# Fitting a nanobody to an acyl carrier protein

An oily patch bordered by acidic side chains poses a double problem: a binder must cover the hydrocarbon closely while leaving the nearby carboxylates either water or a polar partner. Our target, an acyl carrier protein from Hyphomicrobiales, presents such a site. All structures and binding effects described here come from computation, not experiment.

Target sequence: MSELQAAKAVLSRALFIPEAMIGDDADISAVKPMDSLAFESLVLEIERHLGVEFDVVRLIGVKSVRDLAAVLEKAG

Starting nanobody: QVKLEESGGGLVQAGGSLRLSCAASGRTFSILILGWFRQTPGKERELVAAIVISLGRIHYADSVKGRFTISRDNAKSTVYLQMNSLKPEDTAVYYCAAYTSIGLGLYWGPGTQVTVSS

The predicted pose of the binder on its target:
């Protein structure tokens, strides 16, 4: 699974949106507004994907699906 | 849409303490992560400490663990950085930053100078 596909899978589970609706270069907030509950779910799904506790501060400045993929790549 | 203002910087001797404050105003309900960064001339800003607002989860840079404490006052949307056992290498401009749900935007305060003399 590429890190881009992993980012889409994590977002799909956190936001309850089919992966097919998430573009490679999509702005995450344009896909679905990120409220605090969605953000909490995103953190948990990232940790589930990585299998370890995740340093949430790495999400600071993430805006796009590709930004998230880069964070997952470096954390893995 | 979110404004941040730091205060509490200044000059202090090594081994001393300072407390920084970051007052957030505007759409503060949108803040997901509130944190402190620092920057020395010619270098990029580095993360010092951050708090995930809804979870209360706190992160510290390794260089400040055990010396710095981040805390908050939710009623005022104010975050504090208590800096103890200060070292000359802590000298920097300290910035408050907010990562928000509004377009996942990142907002910065103007910064406050901290200078630690030996």
């Amino acid at each position: 699974m590429s890190e881009l596909q992993a980012a889409k899978a994590v977002l799909s589970r956190a936001l309850f949106i089919p992966e097919a609706m998430i573009g490679d270069d999509a702005d995450i907030s344009a896909v679905k507004p990120m409220d605090s509950l969605a953000f909490e779910s995103l953190v948990l799904e990232i940790e589930r994907h990585l299998g370890v506790e995740f340093d949430v501060v790495r999400l600071i400045g993430v805006k796009s699906v590709r930004d998230l993929a880069a964070v997952l790549e470096k954390a893995g | 849409q979110v404004k941040l203002e730091e205060s509490g910087g200044g000059l202090v001797q090594a081994g001393g303490s300072l407390r920084l404050s970051c007052a957030a105003s505007g759409r503060t309900f949108s803040i997901l992560i509130l944190g402190w960064f620092r920057q020395t001339p010619g270098k990029e800003r580095e993360l010092v400490a951050a708090i995930v607002i809804s979870l209360g989860r706190i992160h510290y840079a390794d260089s400040v663990k055990g010396r710095f404490t981040i805390s908050r006052d939710n009623a005022k949307s104010t975050v504090y950085l208590q800096m103890n056992s200060l070292k000359p290498e802590d000298t920097a401009v300290y910035y408050c930053a907010a990562y928000t749900s509004i377009g996942l935007g990142l907002y910065w305060g103007p910064g406050t100078q901290v200078t630690v003399s030996s």

Numbering runs sequentially along each chain, without an antibody scheme. The nanobody's CDR1 and CDR3 loops cover target F39 and I60, while CDR2 reaches toward target E40, E47 and D55. Each candidate carries mutations in the nanobody and is compared with the reference, the best design so far.

## 1. L32R + Y99V

We evaluate L32R + Y99V for its effect on binding, and the prediction is unfavorable. In CDR1, R32 keeps leucine's contacts with target S36 and F39 and adds D35. In CDR3, Y99 lay against the target's F39 and L59 to V62, hydrogen bonding to the backbone of L59 and V62; valine only grazes I60. Binder L104 also loses its contacts, and new ones from binder I102 and R57 apparently do not compensate.

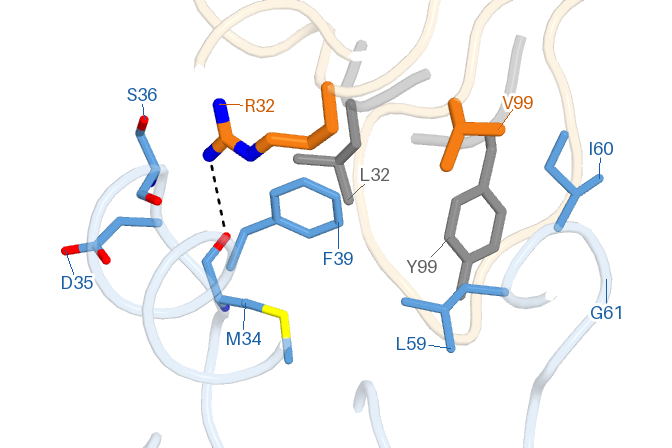
Y99V and L32R near target D35, S36, F39 and I60, with old side chains gray, new ones orange and target residues blue. The close-ups each come from a single predicted structure, whose polar contacts are dashed; the text counts only contacts that most of the models share.

## 2. V52L + Y99V

For the V52L + Y99V variant, predicted affinity falls sharply, and no reliable complex emerges. V52 in CDR2 rested against target F39 and V56. Lengthening it may crowd that spot just as Y99V removes the tyrosine's hydrogen bonds.

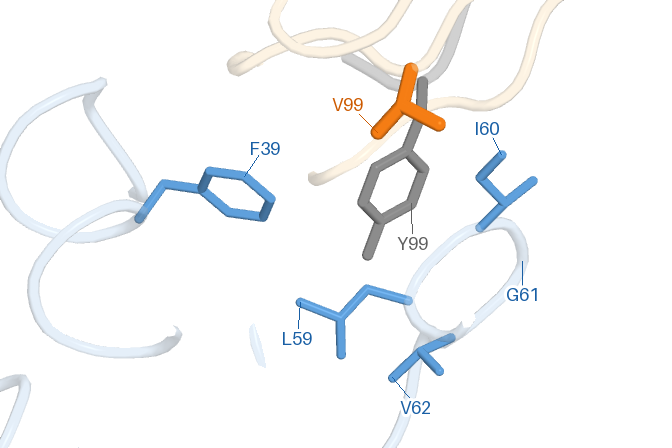
Y99V beside target F39, L59, I60 and V62.

## 3. A50E + L55K + H59Y

Once A50E + L55K + H59Y is made, the modelled interaction is severely undermined, leaving the binding mode uncertain. In the reference's CDR2, A50 skims target V57, L55 touches target E40, and H59 hydrogen bonds to target D55. Lysine could suit E40, but glutamate beside a hydrophobic valine may be costly, and tyrosine may not reproduce histidine's bond.

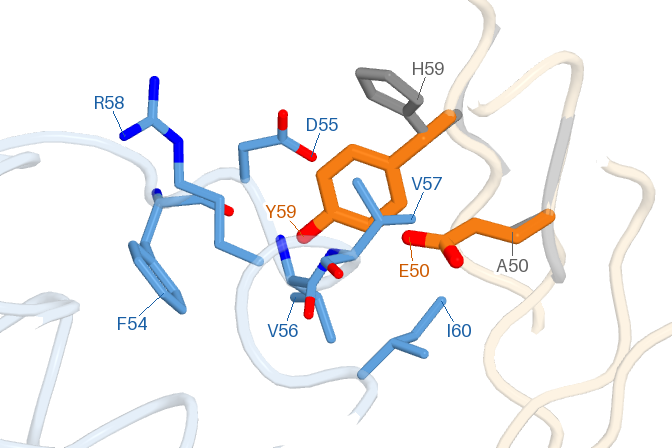
H59Y and A50E near target D55, V56 and V57, with the variant laid onto the reference's pose.

## 4. I33L + Y99L

If we introduce I33L + Y99L, we see steady predicted binding, and the reference stays. I33 in CDR1 sat against target F39 and I60; both new leucines make only glancing contacts. Binder F37 and L104 lose contacts too, but binder I102 now reaches target I28, M34 and F39. This suggests that another part of CDR3 can make up for the tyrosine.

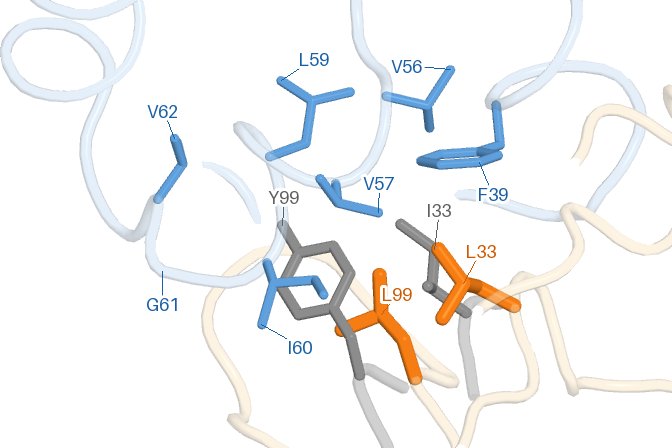
Y99L and I33L near target F39, V56, V57 and I60.

## 5. G103I + L106F

The computed verdict on G103I + L106F is strongly unfavorable, with no dependable placement of the nanobody. In CDR3, G103 passed close to target S29 and K63, and L106 leaned on target I60. Both mutations add bulk, and isoleucine also restricts the backbone, so the loop may no longer fit.

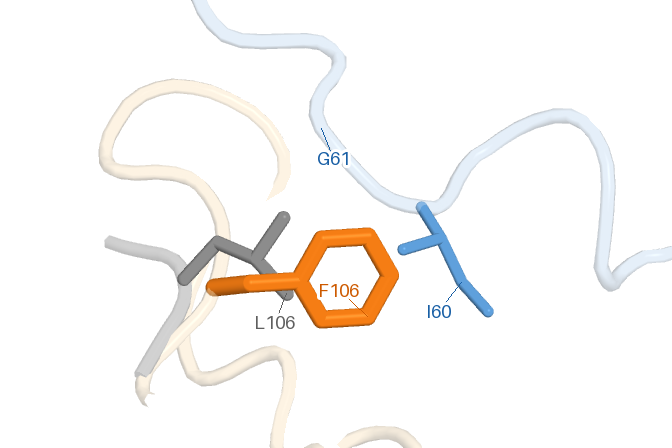
L106F near target I60 and G61, with the variant superimposed on the reference's pose.

## 6. Y99D + L104F

With Y99D + L104F, expected affinity drops steeply, and the complex cannot be modelled with confidence. Aspartate would bring a charge to the hydrophobic surface that Y99 covered, a plausible penalty. Phenylalanine may also be awkward where binder L104 met target I28, M34 and K63.

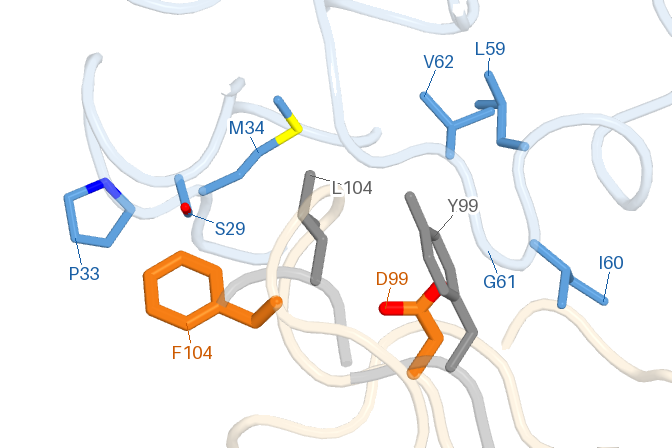
Y99D and L104F near target S29, M34, L59, I60 and V62.

## 7. S54K + H59L

S54K + H59L greatly weakens the predicted interaction, and no trustworthy arrangement is found. Binder S54 hydrogen bonded to target E40, and binder H59 to target D55. Leucine cannot replace the latter bond, while lysine, though complementary in charge, may be too long for serine's place.

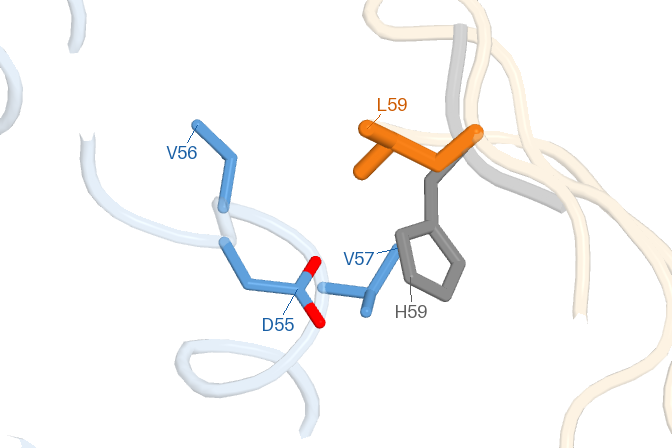
H59L beside target D55, V56 and V57.

## 8. A50S + L106M

Introducing A50S + L106M gives much looser predicted binding, without a well-defined complex. Serine adds a hydroxyl near target V57, and flexible methionine replaces the leucine against target I60. These are modest changes, and the earlier contacts do not explain so large an effect.

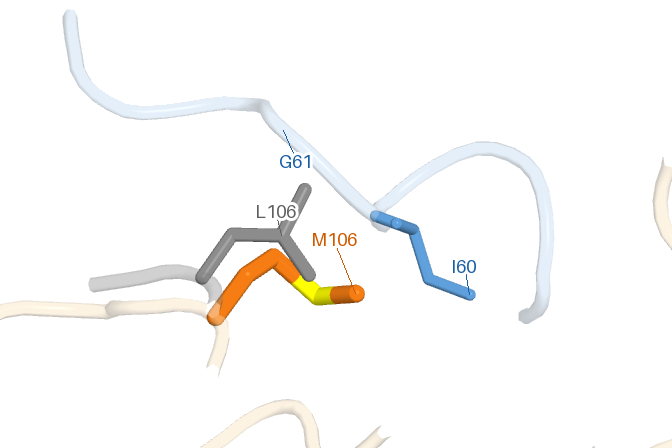
L106M beside target I60 and G61.

## 9. I58L + I102V + G105P

We evaluate I58L + I102V + G105P, and the prediction is strongly favorable. In CDR3, I102 had no lasting contact, whereas V102 nestles against target I28, M34 and F39. Binder G103 gains a backbone-to-backbone hydrogen bond with target V62, as Y99 gives up its own bond to that residue. Binder L104 reaches target S29, and framework F37 leaves target I60.

Positions 58 (CDR2) and 105 (CDR3) make no sustained contact before or after. Proline may stiffen the loop in a useful shape, but no mutation can be credited alone. All three are carried into the new reference.

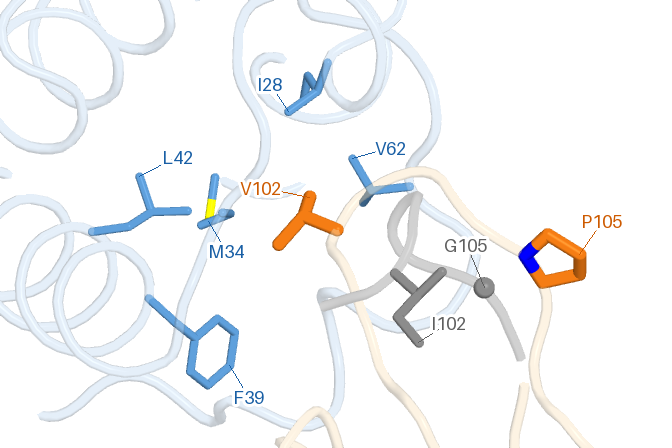
I102V and G105P near target I28, M34, F39 and V62, with the old binder laid onto the new pose.

## 10. R57D + Y99L + T100F

For the R57D + Y99L + T100F variant, predicted affinity falls. R57 in CDR2 formed a salt bridge with target E47 and touched E53; aspartate engages neither and may be repelled. L99 loses the backbone bond to target L59, while F100 in CDR3, like threonine, only brushes target M34. Added contacts from binder V52 and V102 seem insufficient to offset the losses.

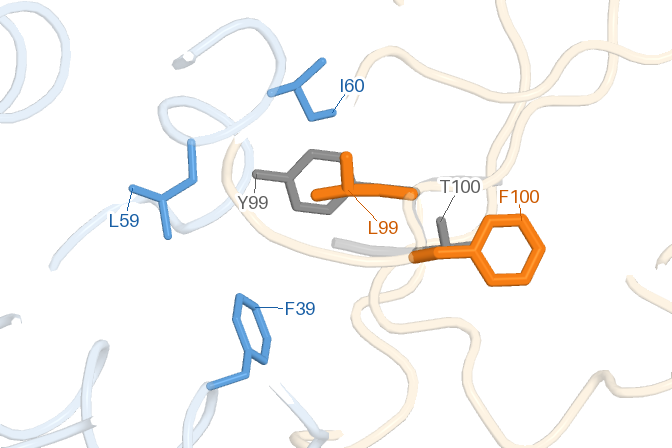
Y99L and T100F near target F39, L59 and I60.

## 11. I33Y + Y99R

Once I33Y + Y99R is made, the computed interaction is badly undermined, and the docking becomes unreliable. Both binder positions bordered target I60. A large ring at 33 may crowd this hydrophobic area, and arginine at 99 would bring it a charge that is hard to bury.

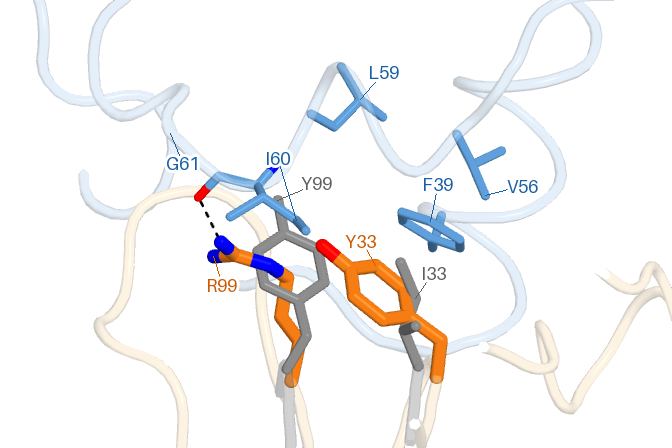
Y99R and I33Y near target F39, V56, L59 and I60.

## 12. F29D + Y99L

If we introduce F29D + Y99L, we see tighter predicted binding, and both mutations join the reference. Position 29 in CDR1 has no persistent target contact with either side chain. L99 gives up tyrosine's contacts with target F39, L59 and I60, while binder V52 gains target F39 and binder V102 gains target L59.

Removing the ring may let these valines settle closer. The same gains appeared in candidate 10, however, so they do not guarantee improvement, and an indirect contribution from F29D remains possible.

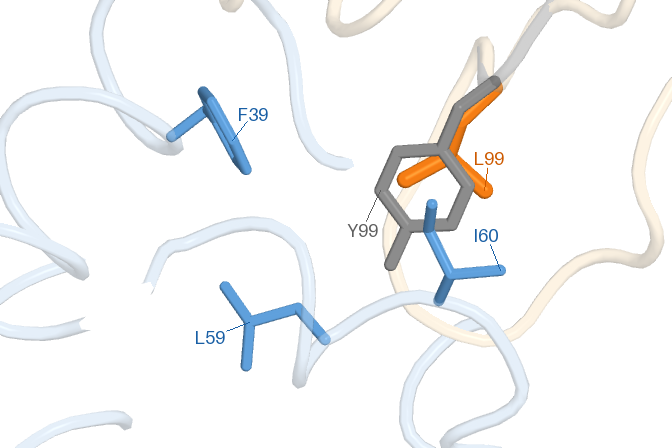
Y99L beside target F39, L59 and I60.

## 13. I53P + T100V

The computed call on I53P + T100V is neutral, so neither is kept. Position 53 in CDR2 stays out of regular contact, and V100 skims target M34 as threonine did. Binder I33 gains target V56 while binder V102 loses target L59, apparently an even trade.

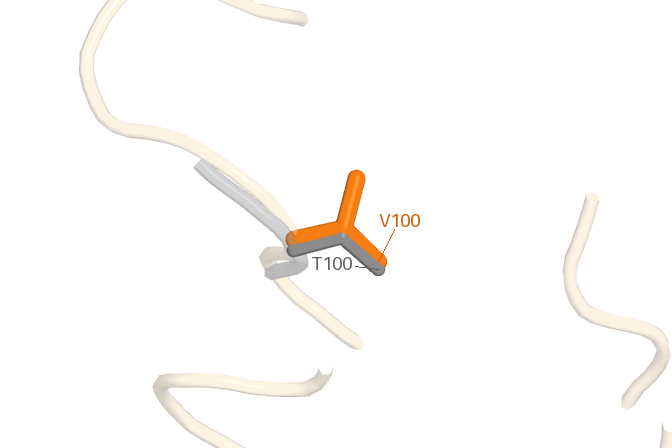
T100V, with no target residue close enough to be drawn.

## 14. L32I + I33F

With L32I + I33F, predicted affinity falls a long way. I32 preserves the contacts with target S36 and F39. F33 keeps target I60 but exchanges F39 for V57, and binder L55 now reaches target F39. The ring may fit less well than isoleucine, although the contacts hardly account for the size of the loss.

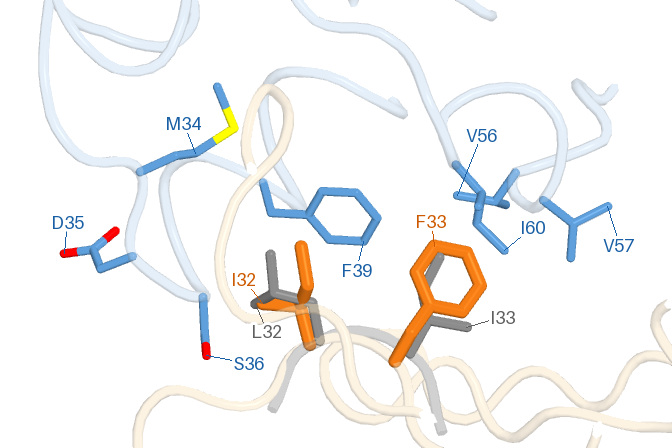
I33F and L32I near target S36, F39, V57 and I60.

## 15. I33D + L55F

I33D + L55F heavily undermines the modelled interaction, and no credible complex remains. Aspartate would put a carboxylate where isoleucine met target F39 and I60, probably at a high cost in lost hydration. Phenylalanine may also crowd target E40 and V43, the neighbors of binder L55.

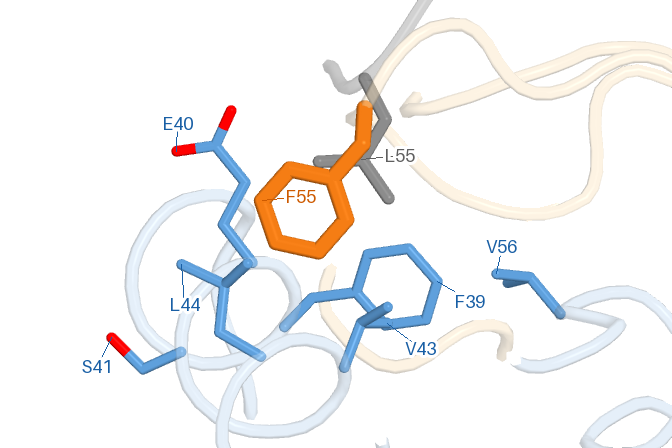
L55F near target E40 and V43, with the variant overlaid on the reference's pose.

## 16. I33A + L55G

Making I33A + L55G leads to far looser predicted binding. Alanine no longer holds target F39 and I60, and glycine lets go of target E40 and V43. Binder R57 also loses its salt bridge to target E53, and binder V102 its contact with target L59. Although binder L32 and S54 find new neighbors, the shortened side chains probably leave too much surface uncovered.

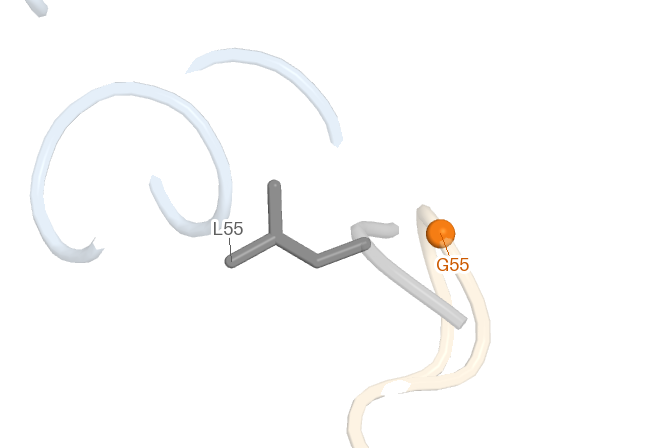
L55G, with the old binder laid onto the new pose and no target residue near enough to be drawn.

## 17. R57L + G103Q

We evaluate R57L + G103Q, and the prediction is very unfavorable, with the nanobody's position unresolved. Leucine cannot make arginine's salt bridges to target E47 and E53. Glutamine retains the backbone groups with which G103 bonded to target V62, but its side chain may prevent so close an approach.

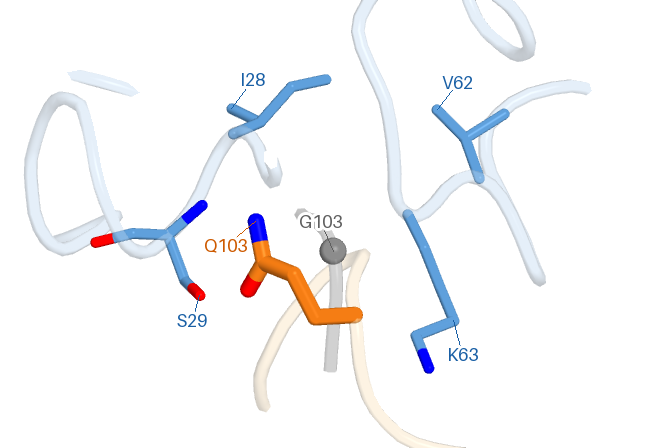
G103Q near target I28, S29, V62 and K63.

## 18. V52F + T100Y

For the V52F + T100Y variant, expected affinity drops markedly. F52 keeps target V56 but trades F39 for V57, while Y100 still only grazes target M34. Binder L55 gains target F39 and V56, yet binder I33 loses target F39 and binder V102 loses target I28. The added bulk seems to disturb the fit of the surrounding side chains.

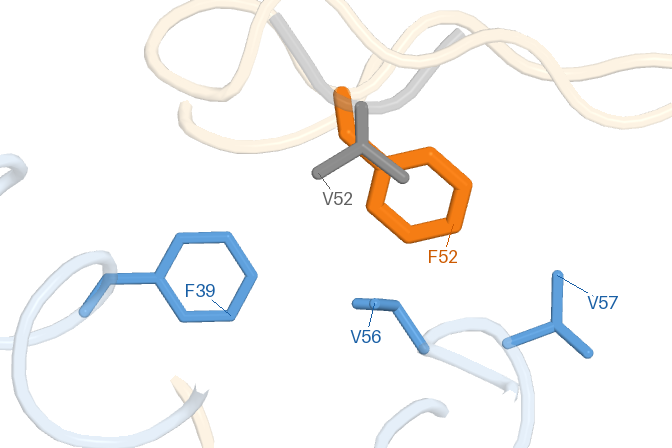
V52F beside target F39, V56 and V57.

## 19. I33K + L55F + R57N

Once I33K + L55F + R57N is made, the predicted interaction is greatly weakened, with no convincing bound structure. Lysine would place a charge by target F39 and I60, phenylalanine adds bulk by target V43, and asparagine cannot form the salt bridges to target E47 and E53. Any of these could contribute.

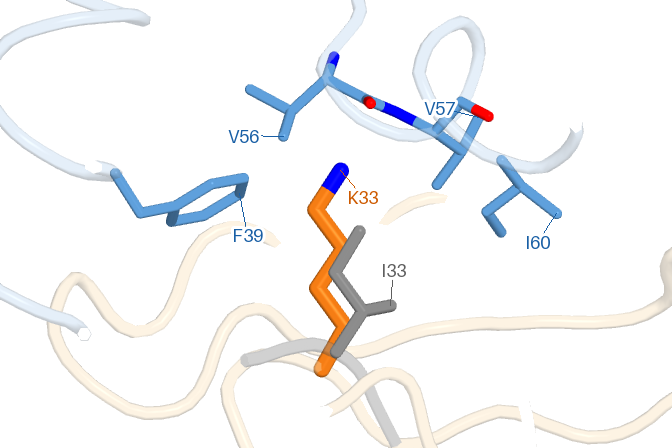
I33K near target F39, V56, V57 and I60, with the variant laid onto the reference's pose.

## What this target wants from a binder

The best design is candidate 12, carrying F29D + I58L + Y99L + I102V + G105P. It is predicted to bind far better than the starting nanobody, and its interface is modelled with confidence.

Final nanobody: QVKLEESGGGLVQAGGSLRLSCAASGRTDSILILGWFRQTPGKERELVAAIVISLGRLHYADSVKGRFTISRDNAKSTVYLQMNSLKPEDTAVYYCAALTSVGLPLYWGPGTQVTVSS

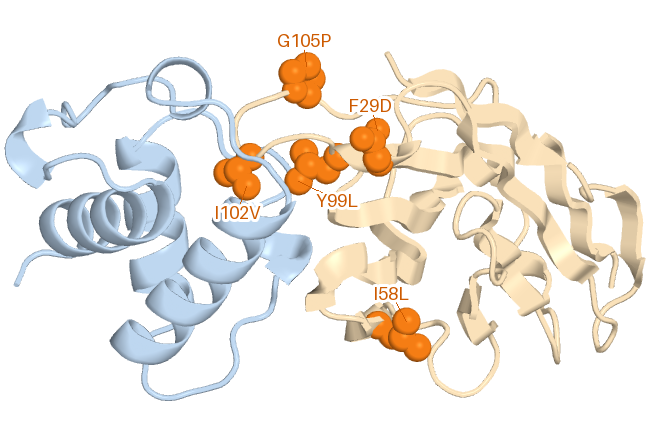
The whole final complex, with the target pale blue, the binder pale orange and side chains that differ from the start as orange spheres.

The predictions favor aliphatic side chains of modest size over the hydrophobic patch. Binder L32, I33 and V52 surround target F39, while binder V102 reaches target I28, M34, F39, L59 and V62. Binder I33, F37 and L106 cover target I60, framework L47 meets target V57, and binder L55 meets target E40 and V43.

At the acidic border, they favor arginine at binder 57 for target E47 and E53, and histidine at binder 59 for target D55. In CDR3, they favor glycine at 103, bonding backbone to backbone with target V62, in a loop that includes P105. Position 99 need not be aromatic: leucine serves without lasting contact.

Candidates fare poorly in the predictions when they put a charge at binder 33 or 99, a ring at 33 or 52, or a side chain at 103, and when they replace R57 or H59 or trim I33 and L55 together. Because every candidate combines mutations, these preferences are inferences from groups of changes.